# Minibinder mutants against a Comamonadaceae heavy metal transport/detoxification protein

The target is a heavy metal transport/detoxification protein from Comamonadaceae.

Target sequence: MNQIFTVEGMTCGHCEKAVTQALLAVDSQAKITIDRLHNTVQVESEKPRDALAQAIAEEGYRVTV

Starting binder: NLERFSEEEVREMLAEAIRILAERGSPSAAVDEMKRAVRRIAAAGMLEPAYGEHVLRILDRFRPLSVKEASRRLELVLRKVVRLAFN

Structure prediction before any mutation:
């Protein structure tokens, strides 16, 4: 299932890596694509949307659901 | 040529904040100490500057938390910073 989040504040490579690792902790099989220019995080995962959004938000980035 | 810290040194620098929280019961004092550690780690080139600044902003959000919740959040920051600096 392909889930897309709007995520603001990812301004660097370590920022992307932090978000990626947070999502992999929820679903180690997830396929993650981050586009900082368009503030999008695309996650291919069967995990609940709110669990994925919470993982991103816990990294301190603003997530629009 | 920047002086880098070992993984053990980074863990110890960050863990000092957690010890301060346990000893003094002050999330604000603990936040100040972890911010000092993060600044040193970033200045050594071990964190991208934008990520270092991001962490400093996150840490300020812990100041009003209970001791228990601040401890949990600071421990998470420690693990994330170490992971990024050495992976």
């Amino acid at each position: 299932m392909n889930q897309i989040f709007t995520v603001e504040g990812m301004t660097c490579g370590h920022c992307e890596k932090a978000v990626t690792q947070a999502l992999l902790a929820v679903d180690s099989q997830a396929k993650i694509t981050i586009d900082r220019l368009h503030n999008t995080v695309q996650v291919e995962s069967e995990k609940p949307r709110d669990a994925l959004a919470q993982a991103i938000a816990e990294e301190g980035y603003r997530v629009t659901v | 040529n920047l002086e880098r810290f070992s993984e053990e040194e980074v863990r110890e620098m960050l863990a000092e904040a957690i010890r301060i929280l346990a000893e003094r019961g002050s999330p604000s004092a603990a936040v100040d100490e972890m911010k000092r550690a993060v600044r040193r780690i970033a200045a050594a080139g071990m964190l991208e500057p934008a990520y270092g600044e991001h962490v400093l902003r996150i840490l300020d959000r812990f100041r009003p938390l209970s001791v228990k919740e601040a401890s949990r959040r600071l421990e998470l920051v420690l693990r994330k910073v170490v992971r990024l600096a050495f992976n």

All structures and binding outcomes here are computational predictions, and none has been measured.

## Mutant 1: L84→G

L84, in helix 4 of the binder, rests against target K17. With glycine in its place, the binder is predicted to bind more weakly, so leucine stays. The mutant has no reliable modelled position on the target. Glycine removes the nonpolar side chain that meets the lysine's hydrocarbon stem and also tends to loosen helices, and either effect could account for the loss.

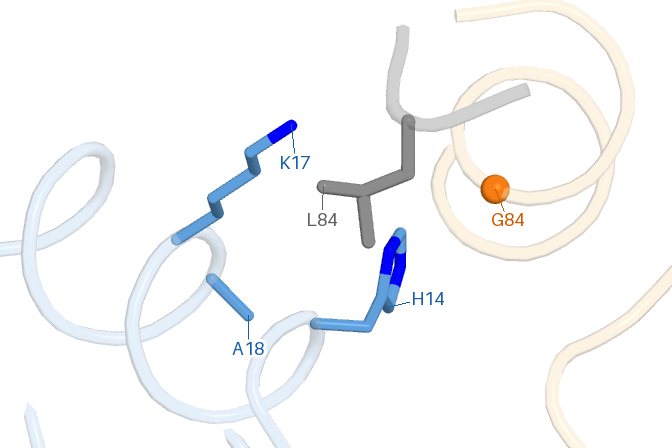
L84→G, with the old side chain in gray, the new residue in orange and target H14, K17 and A18 in blue. These views use one predicted model apiece and draw its polar contacts as dashes; some don't hold up in repeat predictions, and the text doesn't count them.

## Mutant 2: E48→A and H54→Y

Binder E48, in a loop, lies against target C12 and H14 and hydrogen-bonds to the backbone of G13 and H14. Binder H54, in helix 3, hydrogen-bonds to the backbone of target E59 and touches G60 and Y61.

Predicted affinity decreases, and both mutations are dropped. The modelled complex is too uncertain to show new contacts. Alanine cannot make glutamate's side-chain hydrogen bonds, and tyrosine may be too long for the histidine's site, but the two effects cannot be separated.

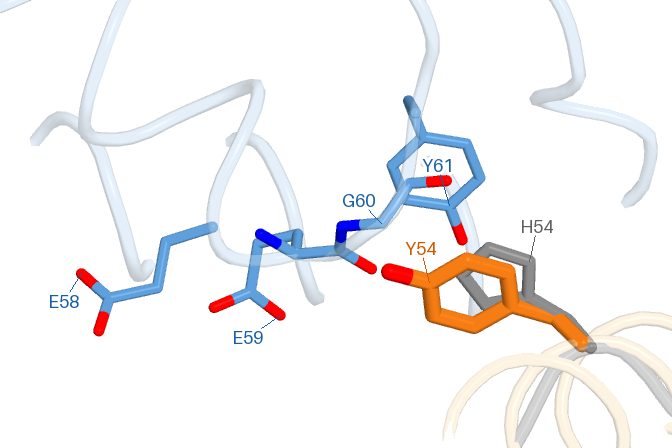
H54→Y, overlaid on the earlier design's pose, beside target E58, E59, G60 and Y61.

## Mutant 3: E48→F and L84→S

These mutations replace the binder's loop glutamate, which meets target C12 through H14, and its helix 4 leucine, which meets target K17. The result is a predicted loss, and the starting design stands. No dependable binding arrangement emerges. Phenylalanine has no carboxylate to offer the target backbone, and serine supplies little nonpolar surface, so both may contribute.

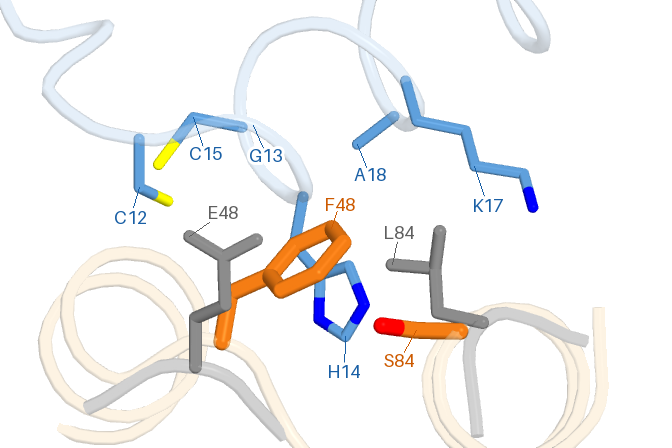
E48→F and L84→S, overlaid on the earlier design's pose, with target C12 through C15, K17 and A18.

## Mutant 4: A42→M, L47→F and L56→R

Binder A42 in helix 2 and L56 in helix 3 have no lasting contact with the target, while loop residue L47 just grazes target H14. This mutant is predicted to bind more weakly and is set aside. Its placement on the target is uncertain, and the old contacts do not explain the loss. The added bulk or charge might disturb the binder's own fold.

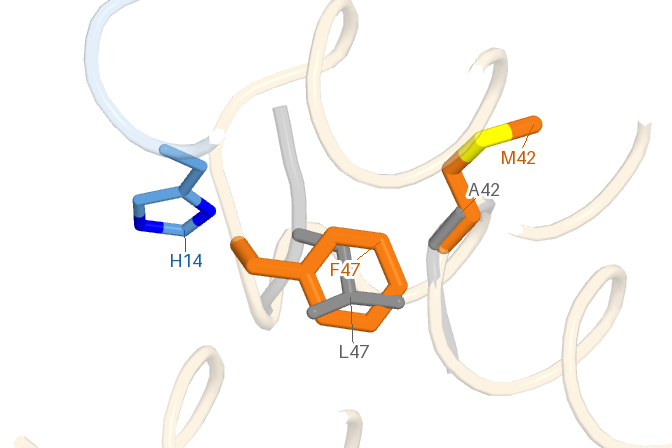
L47→F and A42→M, overlaid on the earlier design's pose, with target H14.

## Mutant 5: E48→W

Binder E48, with its hydrogen bonds to the backbone of target G13 and H14, now changes alone. Predicted affinity falls, and glutamate is retained. The model cannot place this mutant reliably. Target G13 and H14 begin a helix, where exposed backbone NH groups suit a carboxylate. Losing that match is a likely cause, consistent with the mutants carrying alanine or phenylalanine here.

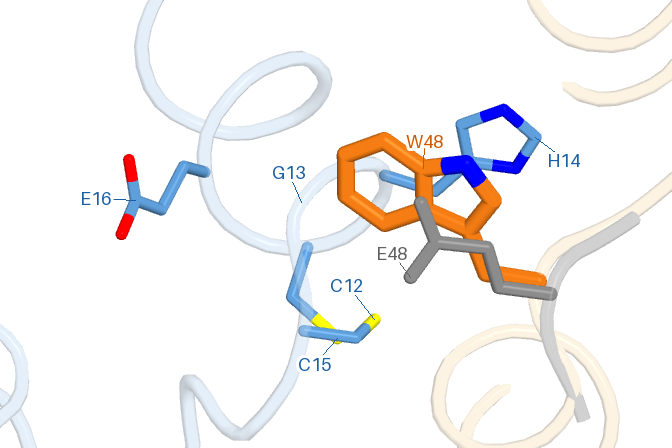
E48→W, overlaid on the earlier design's pose, beside target C12 through E16.

## Mutant 6: A17→G and A44→Y

Neither binder A17, in helix 1, nor A44, in helix 2, makes steady contact with the target. Predicted affinity is essentially unchanged, and the mutations are not carried forward. The new glycine and tyrosine also stay clear of the target, which probably explains why they matter so little.

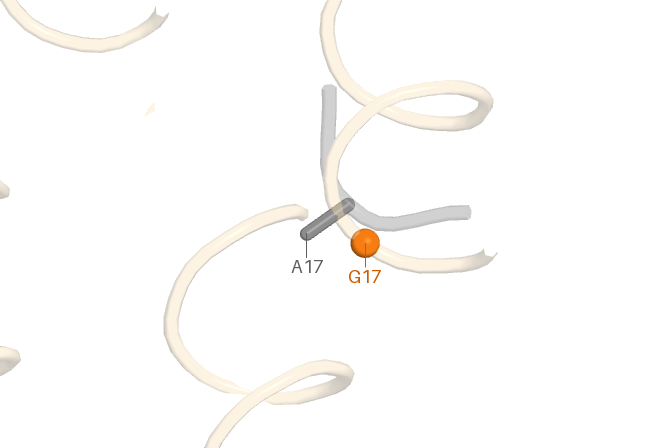
A17→G in the binder, with no target residue near enough to be drawn.

## Mutant 7: R83→S

Binder R83, in helix 4, leans on target Q21. The serine mutant is predicted to bind more tightly and becomes the best design so far.

S83 hydrogen-bonds to target Q21, and its neighbors adjust. Binder K80 gives up its packing against target E59 but now touches A18 and hydrogen-bonds to Q21, while binder L84 gains contact with target H14. A small polar side chain probably lets this end of helix 4 settle against the target better than a long arginine does.

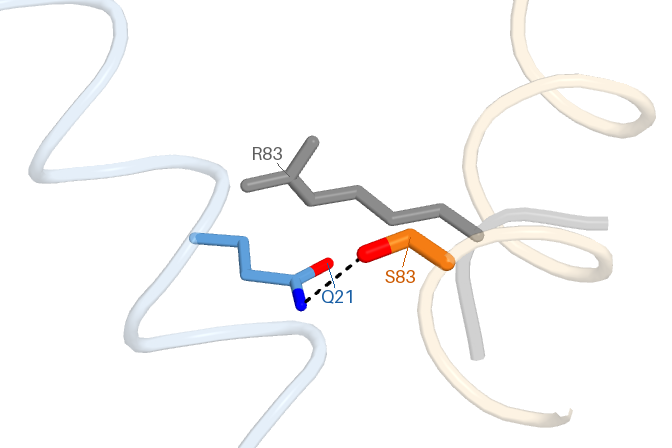
R83→S beside target Q21.

## Mutant 8: R61→T and S83→N

Binder R61, in helix 3, only brushes target G60, and binder S83 hydrogen-bonds to target Q21. Changing both brings a predicted loss, so R61 and S83 remain.

T61 has no steady target contact. N83 still hydrogen-bonds to Q21, but binder K80 loses its packing against target A18 and its own bond to Q21. The larger asparagine may undo the fit that serine allows, although the loss of R61 could also be responsible.

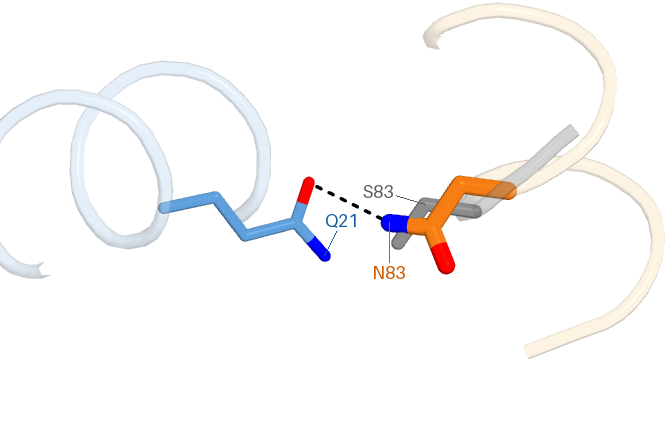
S83→N beside target Q21.

## Mutant 9: I58→L

Binder I58, in helix 3, sits against target G60. Leucine produces a large predicted gain, and this mutant is now the best design so far.

L58 touches both target E59 and G60. In helix 4, binder R73 gains a hydrogen bond to the backbone of target E58, while binder E69 comes near that same glutamate, a potentially repulsive pairing. Leucine is the same size as isoleucine but branches farther from the backbone and favors helices more. That shape probably seats the binder better, by enough to outweigh the nearby like charges.

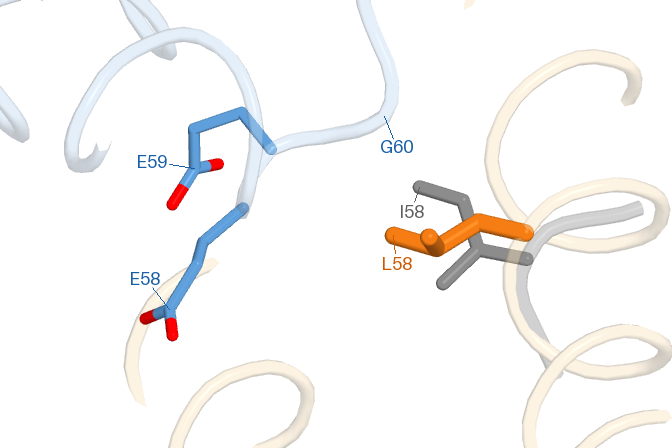
I58→L with target E58, E59 and G60.

## Mutant 10: R72→K

Binder R72, in helix 4, forms a salt bridge with target E58. With lysine, predicted affinity decreases, and the arginine is kept.

K72 makes no persistent target contact. Binder R73 also loses its hydrogen bond to the backbone of target E58, and binder E69 is no longer close to that residue. Positive charge alone seems insufficient: arginine's longer reach and broad guanidinium group probably hold this edge of the interface together.

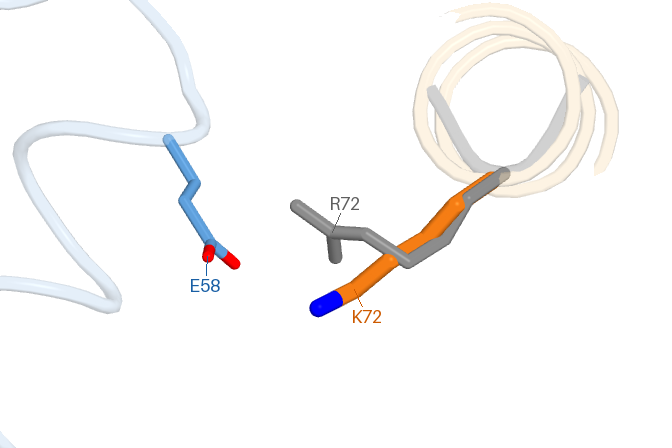
R72→K with target E58.

## Mutant 11: Y51→F, R72→K and L84→H

Binder Y51, in helix 3, lies across target H14, C15 and A18. In helix 4, R72 pairs with target E58, and L84 touches target H14 and K17.

The triple mutant is predicted to bind far more weakly and is discarded. It yields no trustworthy complex to inspect. R72→K is already unfavorable alone, and removing the tyrosine hydroxyl or replacing leucine with a polar ring may add to the damage. Neither of those two changes is isolated here.

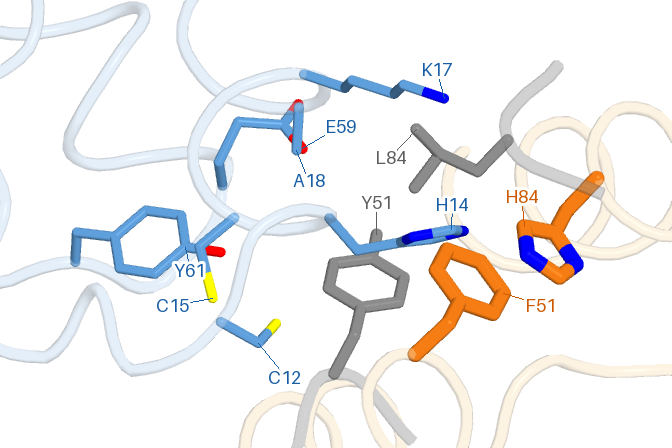
Y51→F and L84→H among target residues including H14, C15, K17 and A18.

## Mutant 12: N87→E

N87, the binder's last residue, hydrogen-bonds through its backbone to target K17. Predicted binding stays about the same with glutamate, so the best design so far keeps N87. E87 lies against K17 and forms a salt bridge in place of the backbone bond. A charge pair at a chain end may be too mobile and too exposed to water to add much.

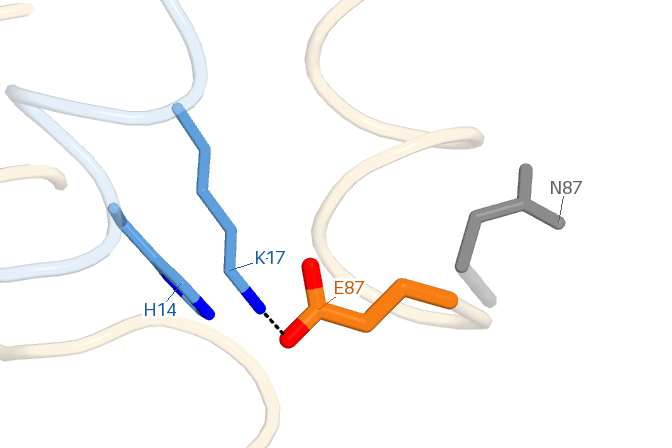
N87→E with target H14 and K17.

## Mutant 13: A44→F, V77→I and K80→R

Binder A44 in helix 2 and V77 in helix 4 lack steady target contacts. In the best design so far, K80, also in helix 4, touches target A18 and forms a salt bridge with E59. Predicted affinity increases, and all three mutations are carried forward.

R80 preserves those contacts, adds packing against target Q21 and E59, and hydrogen-bonds to Q21. F44 and I77 remain off the interface. Arginine's ability to span several partners is the most plausible source of the gain, though the combined change cannot establish that.

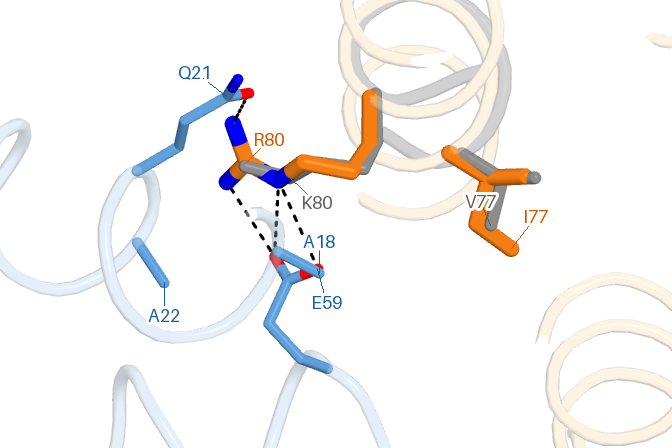
K80→R and V77→I with target A18, Q21, A22 and E59.

## Mutant 14: L47→R and H54→I

Binder loop residue L47 makes only glancing contact with target H14. Binder H54 fits against target G60 and Y61 and hydrogen-bonds to both Y61 and the E59 backbone.

The predicted loss is large, and neither mutation is kept. The model finds no convincing bound arrangement. Isoleucine cannot supply histidine's side-chain hydrogen bonds, and a need for histidine's particular shape and polarity would also fit mutant 2. Still, position 47 changes in unfavorable mutant 4 too, so it may share the blame.

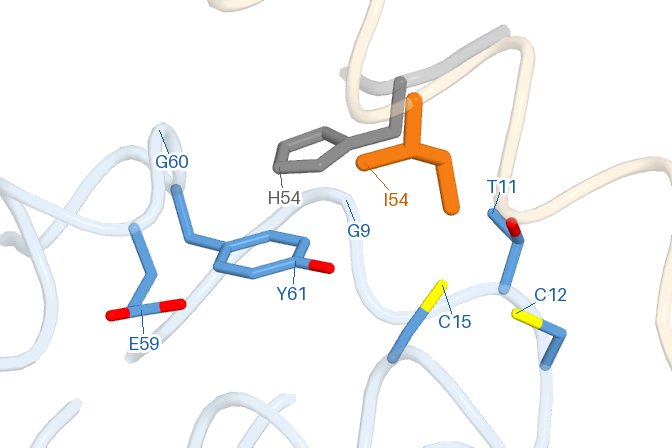
H54→I, overlaid on the earlier design's pose, among target residues including C12, E59, G60 and Y61.

## Mutant 15: L84→Y

Binder L84, nestled against target H14 and K17, becomes tyrosine. Predicted affinity drops sharply, and leucine stays. The complex is too uncertain to assign new contacts, but the large, rigid ring may not fit. Together with the glycine, serine and histidine mutants, this suggests a site suited to a medium-sized aliphatic side chain.

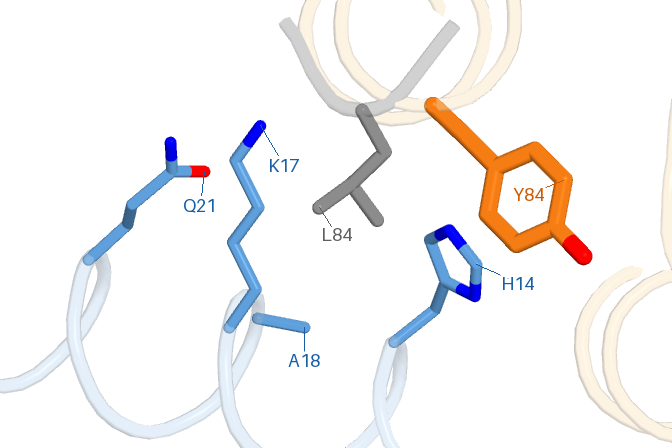
L84→Y with target H14, K17, A18 and Q21.

## Mutant 16: M46→Y and I77→V

Binder M46, in a loop, lightly brushes target H14. I77, which returns to the starting valine, has no steady target contact. The mutant is predicted to bind more tightly, and both changes are kept.

Y46 makes similarly marginal contact with H14, and V77 stays off the target, so the contacts do not explain the gain. An effect on the binder's loop shape or internal packing is possible.

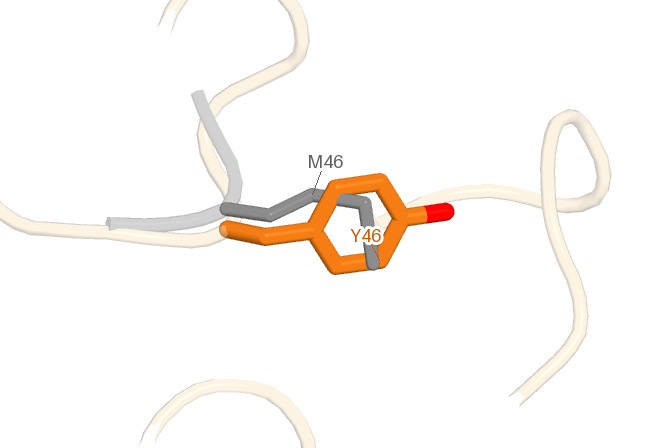
M46→Y in the binder, with no target residue near enough to be drawn.

## The best design overall

Mutant 16 is the best of the series. It differs from the start by A44→F, M46→Y, I58→L, K80→R and R83→S, and it is predicted to bind far more tightly, with a confidently modelled interface.

Final binder: NLERFSEEEVREMLAEAIRILAERGSPSAAVDEMKRAVRRIAAFGYLEPAYGEHVLRLLDRFRPLSVKEASRRLELVLRRVVSLAFN

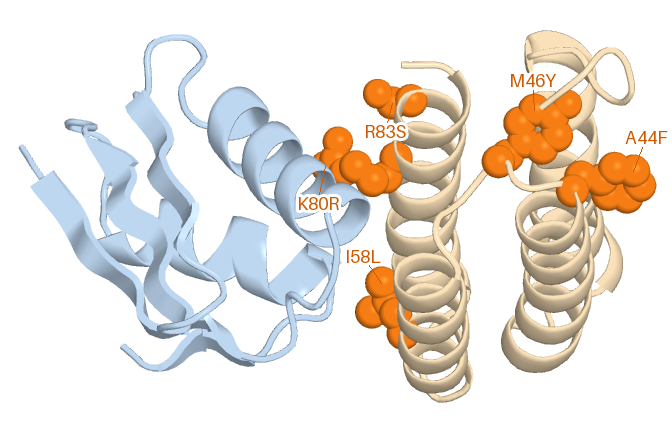
The whole final complex, with the target in pale blue, the binder in pale orange and the side chains that differ from the start as orange spheres.

## What this target wants from a binder

Around target C12 through A18, the predictions favor a glutamate at binder position 48 to hydrogen-bond to the G13 and H14 backbone. Beside it, binder A50 covers target C12, and Y51 lies across target H14, C15 and A18. Binder position 84 does best with leucine against target H14 and K17.

Along target E58 through Y61, the favored binder has a hydrogen-bonding histidine at 54 and leucine rather than isoleucine at 58, the change with the largest predicted gain. Arginine at 72 supplies a salt bridge to target E58, while binder R73 and R61 bond to the backbone of target E58 and G60, respectively. Near target Q21, the predictions favor a small serine at 83, and probably an arginine at 80 that links Q21 with E59.

The predictions argue against replacing E48 with a bulky aromatic, making L84 much smaller or larger, or treating lysine as equivalent to R72. Replacing Y51 or H54 also looks risky, though that evidence comes only from combined mutations. An extra salt bridge at the binder's C-terminus offers no clear predicted benefit.